Mutating a minibinder against an HTH gntR-type domain-containing protein

The target was an HTH gntR-type domain-containing protein from Rhodospirillales, possibly a single domain of it.

Target sequence: MTGEVIELGQIRVERTYEALAGHLREQILKGEIPPGAVLPNERDLCDQTGLSRGSVREALRILEAEGLVTTRAGRSGGRVARLPGAEGVERSLDFFIRGQQVPFAAVLETMEALEPALAALAAQHRTPQDIAALEEISREMADPTIDSARYLALNAAWHLAVARASHNALLVAVMQALGPRLHDPHVEDFVSLDMRQIVLGAHARVQRAIVEGDAEAARRRMARHLRAYCETVEQVGPETVVLT

Starting minibinder: MKEKIIKLINKLVNDKSLSEEERDELVKEVIKLLIELVKEKISKAKSSGGNKKTIIQYAQDLFILKEMAEEEDLGEDAKIAILVRILIELLKS

Predicted starting complex, target first:
């Protein structure tokens, strides 16, 4: 009989604001509170829920940390519902890779598994806008006067643009999270013009298959390009990074 | 091995009587030989404590050679120019 007396107020307070946060979270995720909607202010939420100001404030803080609410500054500000983009996936993967010390070889293996499929999906689902994005990036990459840092950024952008042409938001989020882990900053000093020419040719072959809607050619050409990079890394060791 | 590569490249550059098939086969052979030479240079540089910049340069050459082995769209003259540049750099060491 004595066990029921130990219910702690602190525990109940946490459950109260967690219940409000959970309720609002589900409404936002289900679209009952649409993106861009202005939430009731803290006082109105207290009046509507019967909860303390502290509980309401804590629930909103949790939702803001989860990316489901943002605070708009200024006189007409307030709390606005939103749906998180890929940034949370990126952060979680970054923490996992760094915290678990995921080896570089595992990141490369993941890209080799995913990017050929992404190229095939891009060939199936591309829009004229996707093709224009790929062509613009390729045009900028072909400029021999850009420095290595710009070249590497454009190379990463090209791979992400292929992924975006797949129109698979989950795969895009994964690719966006992995991209920054595929280069050694020291490579910026050493990307030769011959290297750029060869990579541009490999990209052009993949891009032609995407433009033509040839999913199997797109898959094959991307796989071959990545295989060449992976074989080079295997020969020279993980300290040597050459972006595709 | 280096002398064989030099001979084959000289033939590619100077022998205008070669058929396209003969030229393609020579380009493939030169690529294979250069891959092995670059791999040897990487191994020696790693075991002798060679600097990272040199190893990265060889790694780029290795990647270039592997991509060219499968390349069908790059013009033959552009391929030969790249092969010549790689050979010259490997001969300097």

Every structure and binding outcome here came from a model, and none was measured.

Round 1. We began with E71R, in a binder loop where Glu71 formed a salt bridge with the target's Arg205. The predicted binding call was weaker than the template, our best design so far. Arg71 hydrogen-bonded to the backbone of target Ile198 and lay against Gly201, but it put a positive charge beside Arg205, which also lost its salt bridge to binder Glu67. Repulsion between the arginines probably outweighed the new contacts, and we kept the template.

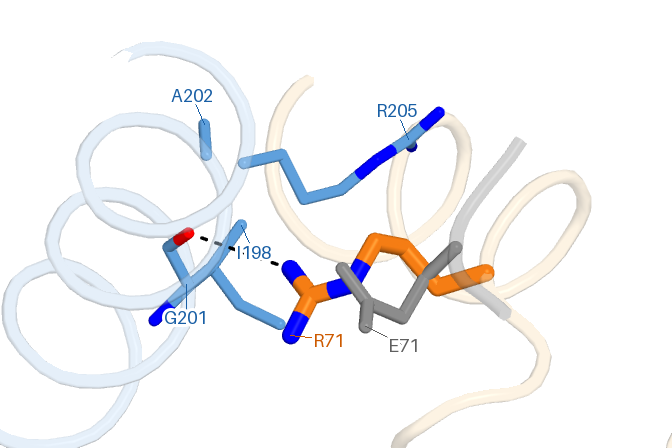
E71R near target Ile198, Gly201, Ala202 and Arg205, with the old side chain in gray, the new one in orange and the target's residues in blue. In every panel, a dashed line is a polar contact in that particular model; some don't hold up in repeat predictions, and the text doesn't count them.

Round 2. Next came I42Q, in the binder's second helix, where Ile42 rested against target Val236. This variant was predicted to bind about as well as the template. Gln42 leaned on target Gln235 instead, and the hydrogen bond from binder Lys46 moved from the backbone of Val236 to that of Gln235. This region seemed able to trade one contact for another. The mutation was not kept.

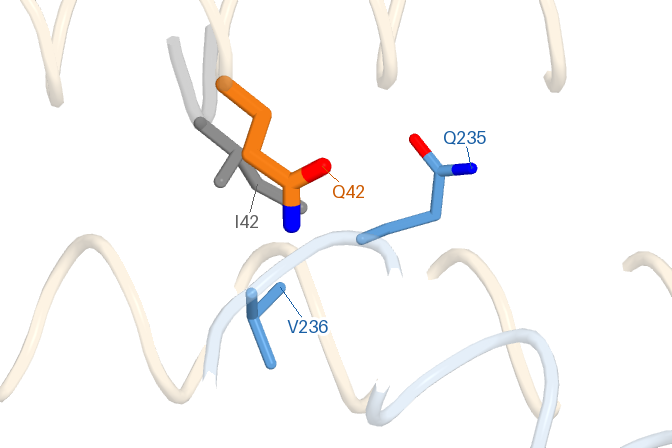
I42Q beside target Gln235 and Val236.

Round 3. I64F changed a residue in the binder's third helix that sat against target Asp194, Met195 and Ile198. As far as predicted binding went, it was severely detrimental. Phe64 touched the same residues, but nearby, binder Gln60 lost its hydrogen bond to the backbone of target Ser192, and other contacts shifted. The ring was probably too bulky for this spot and disturbed how the helix sat. We left it behind.

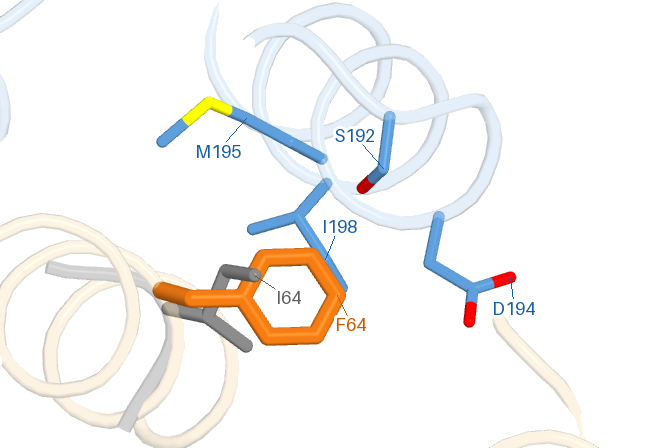
I64F among target Ser192, Asp194, Met195 and Ile198.

Round 4. We then had a pair, K39T/R85Y. Lys39, in the binder's second helix, lay against target Gln235, while Arg85, in the fourth, made a salt bridge with target Asp194. Here is what the pair did: it lowered predicted affinity. Thr39 and Tyr85 only grazed those partners, and binder Met68 lost touch with target Ile198. Tyrosine cannot replace arginine's charge, which offers a plausible reason, but the two mutations were not separated. Neither was kept.

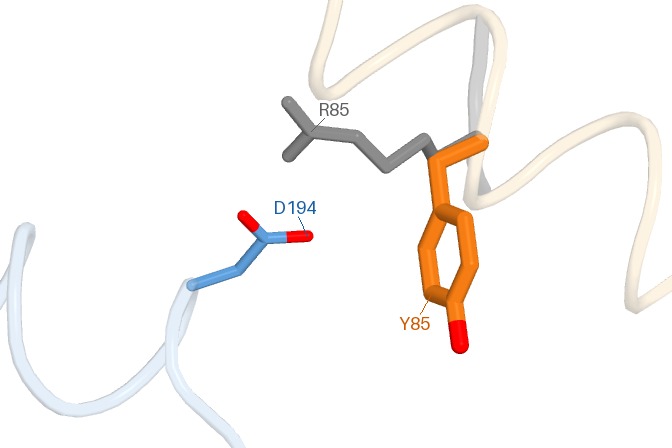
R85Y next to target Asp194.

Round 5. K39Q/L74H revisited binder Lys39, the neighbor of target Gln235, along with the loop residue Leu74, which just brushed target Gln197 and Ile198. Essentially no effect on affinity was expected. Gln39 kept its contact with Gln235 and added a hydrogen bond. His74 found no lasting partner, and binder Asp73 lost its salt bridge to target Arg208. Gains and losses may have cancelled, and the template stayed.

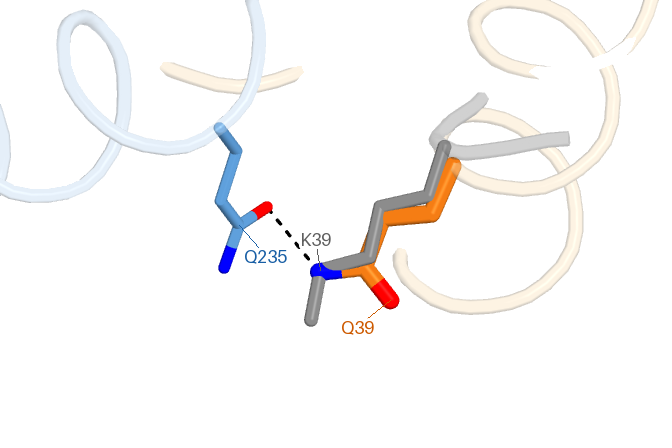
K39Q next to target Gln235.

Round 6. E71M returned to the binder glutamate that paired with target Arg205. When it was introduced into the template, predicted binding held steady. Met71 settled against target Ile198 and Gly201, perhaps making up for the missing charge pair. Binder Glu67 again lost its bridge to Arg205, so that loss alone hardly explained round 1, and the added positive charge looked the likelier cause there. We kept Glu71.

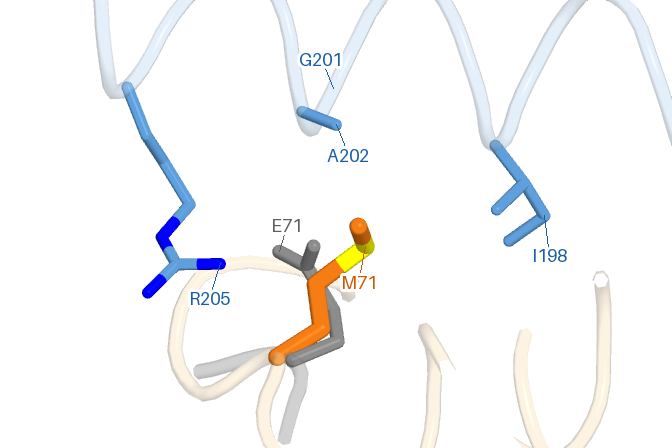
E71M near target Ile198, Gly201, Ala202 and Arg205.

Round 7. L26I/K46L altered two sites in the binder's second helix. Leu26 had no persistent contact with the target, and Lys46 hydrogen-bonded to the backbone of target Val236. The computed call was improved binding over the template. Ile26 remained clear of the target, while Leu46 packed against Val236. Binder Ile42 also reached target Gln235, and binder Phe63 exchanged target Thr232 for His225. A nonpolar neighbor may have suited the valine, although Ile26 could have helped through the binder's own fold. The pair became the new template.

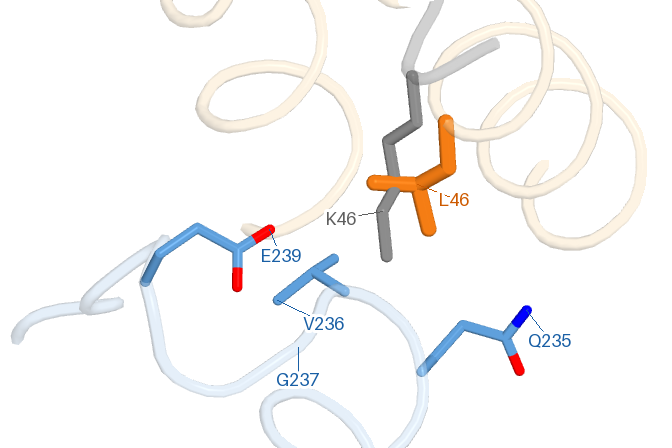
K46L near target Gln235, Val236, Gly237 and Glu239.

Round 8. Q57R/A59G fell in the binder's third helix, where Gln57 had no regular partner on the target and Ala59 touched target Val236. For this variant, the interface was modelled to bind better. Arg57 had no regular partner either, and Gly59 only skimmed target Thr232, Val236 and Val242. However, binder Phe63 regained target Thr232, and binder Met68 regained target Ile198. Removing a methyl group may have let the helix settle, but the contacts gave no clear explanation or way to divide the credit. Both mutations entered the template.

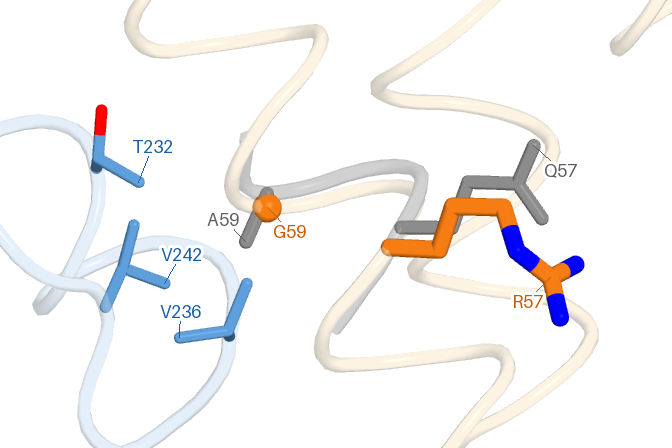
Q57R/A59G with target Thr232, Val236 and Val242.

Round 9. L62I/K66D stayed on that helix. Binder Leu62 contacted target Thr232 and Gln235, while binder Lys66 lay along target Ala228 and Glu231, forming a salt bridge with the latter. In terms of predicted binding, the pair was neutral. Ile62 touched Thr232 and Val236. Asp66 gave up the salt bridge but hydrogen-bonded to Gln235, as binder Lys39 now did too. These bonds may have offset the loss, and we did not adopt the pair.

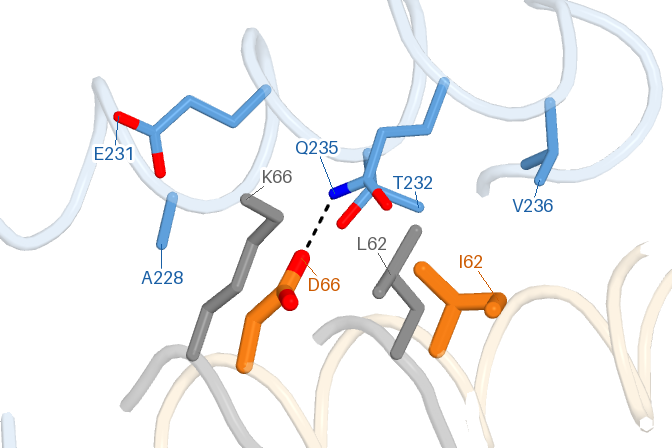
L62I/K66D facing target Ala228, Glu231, Thr232, Gln235 and Val236.

Round 10. K52R changed a residue early in the binder's third helix that, in this template, only grazed target His186. Here is what it did to predicted affinity: it left it about the same. Arg52 packed against His186 and made a salt bridge with target Asp184, while binder Phe63 and Met68 lost their contacts with target Thr232 and Ile198. A charge pair at the rim, where water competes, was probably worth little. Lys52 stayed.

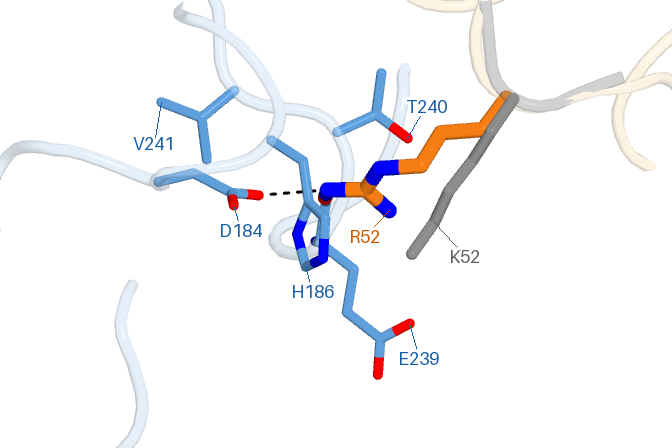
K52R near target Asp184, His186, Glu239, Thr240 and Val241.

Round 11. I56M came a turn further along, where binder Ile56 made only glancing contact with target Thr240 and Val241. No real effect on affinity was predicted. The flexible methionine rested on Thr240, while binder Glu70 lost its salt bridge to target Arg224. A little more contact with this target loop apparently brought no net benefit, and the template was unchanged.

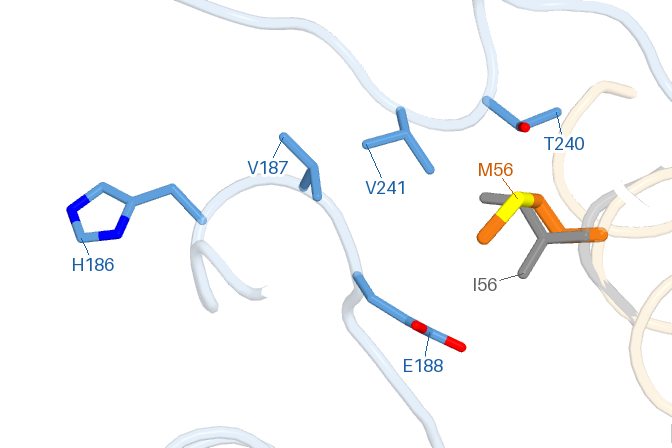
I56M near target His186, Val187, Glu188, Thr240 and Val241.

Round 12. I64T brought us back to the binder isoleucine against target Asp194, Met195 and Ile198. When it went into the template, predicted binding improved. Thr64 kept Met195 and Ile198 but no longer pressed on Asp194, and binder Arg57 and Gln60 both came to rest on target Phe190. Binder Glu67 lost its bridge to target Arg205. Together with round 3, this suggested a tight site, where a smaller, more polar side chain fitted better beside the aspartate. Thr64 joined the template.

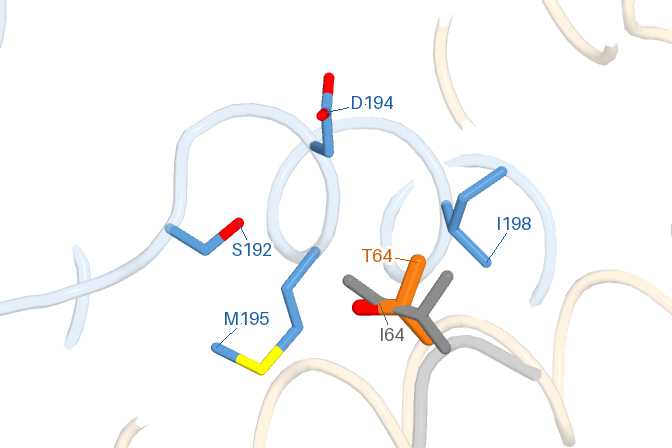
I64T among target Ser192, Asp194, Met195 and Ile198.

Round 13. We next had E70N/I82V. Glu70, ending the binder's third helix, made a salt bridge with target Arg224 and used its backbone to hydrogen-bond to target Arg205. Ile82, in the fourth helix, touched target Asp194 and Ile198. The predicted binding call was unchanged from the template. Asn70 still lay against Arg224 but lost both polar links, and the shorter Val82 reached only Asp194. New contacts from binder Gln60 to target Val242 and binder Glu72 to Arg205 may have compensated. Neither mutation was kept.

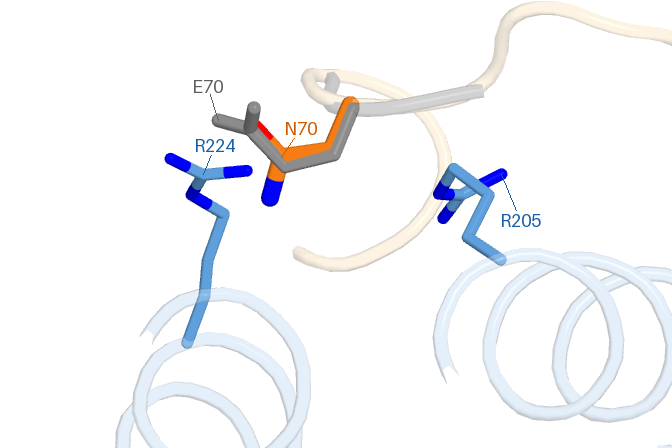
E70N beside target Arg205 and Arg224.

Round 14. E70N was then tried alone, on the same binder glutamate linking target Arg224 and Arg205. This variant was computed to bind much like the template. Asn70 again kept only its packing against Arg224, with no gains elsewhere. The lost polar links therefore seemed dispensable, and comparison with round 13 suggested that I82V mattered little as well. The template stood.

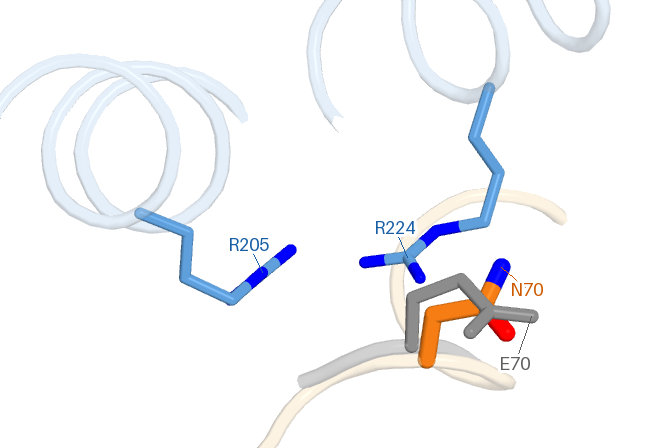
E70N, as a single mutation, with target Arg205 and Arg224.

Round 15. I42V/E72N combined changes to binder Ile42, which lay against target Gln235 and Val236, and the binder's loop residue Glu72, which hardly touched target Arg205. As far as predicted binding went, the pair was detrimental. Val42 reached only Val236, and Asn72 remained marginal. Binder Arg57 lost target Phe190, and binder Thr64 lost target Met195. The shorter side chain may have loosened the fit, or removing a negative charge near Arg205 may have hurt. We could not tell which, and kept neither mutation.

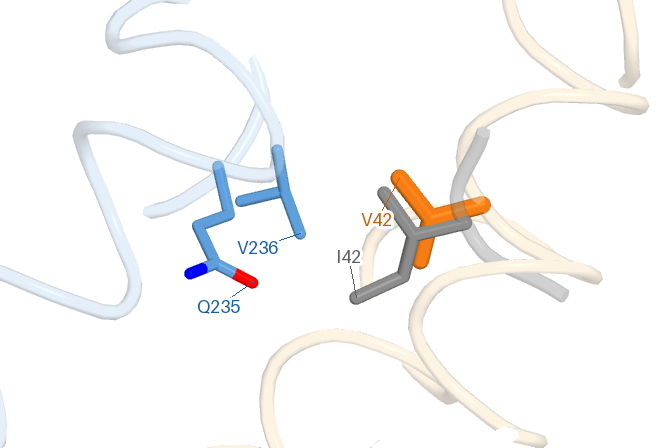
I42V beside target Gln235 and Val236.

The best design overall was thus the template from round 12, carrying L26I/K46L/Q57R/A59G/I64T. It was predicted to bind far better than the starting design, and its interface was modelled with confidence.

Final sequence: MKEKIIKLINKLVNDKSLSEEERDEIVKEVIKLLIELVKEKISKALSSGGNKKTIIRYGQDLFTLKEMAEEEDLGEDAKIAILVRILIELLKS

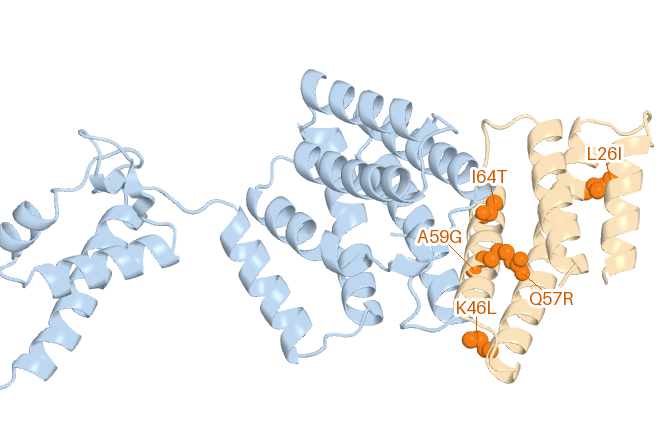
The whole final complex, with the target in pale blue, the binder in pale orange and the side chains that differ from the start as orange spheres.

So what did this target want? The predictions favored a binder whose third helix carried the interface. At its center, the aromatic Phe63 lay among target Met195, Val199, Ala228, Tyr229, Thr232 and Leu243. Binder Gln60 hydrogen-bonded to the target backbone at Phe190, Ser192 and Val242, and binder Glu67 to target His225. Those binder residues were never mutated, so their importance was inferred from the structures. The clearest tested preference was at binder position 64, where small threonine was favored and bulky phenylalanine strongly disfavored.

Around target Val236, the predictions favored a binder with isoleucine at 42, leucine at 46 and glycine at 59, along with arginine at 57 near target Phe190. All the mutations there that were kept came in pairs, so their individual value remained uncertain.

At the rim, the binder's salt bridges from positions 66, 70 and 71 could be given up with little predicted cost, and adding one at 52 brought no gain. The predictions favored an acidic or neutral residue at 71 and, less certainly, keeping Arg85 opposite target Asp194. The main things to avoid were bulk at binder position 64 and a positive charge beside target Arg205.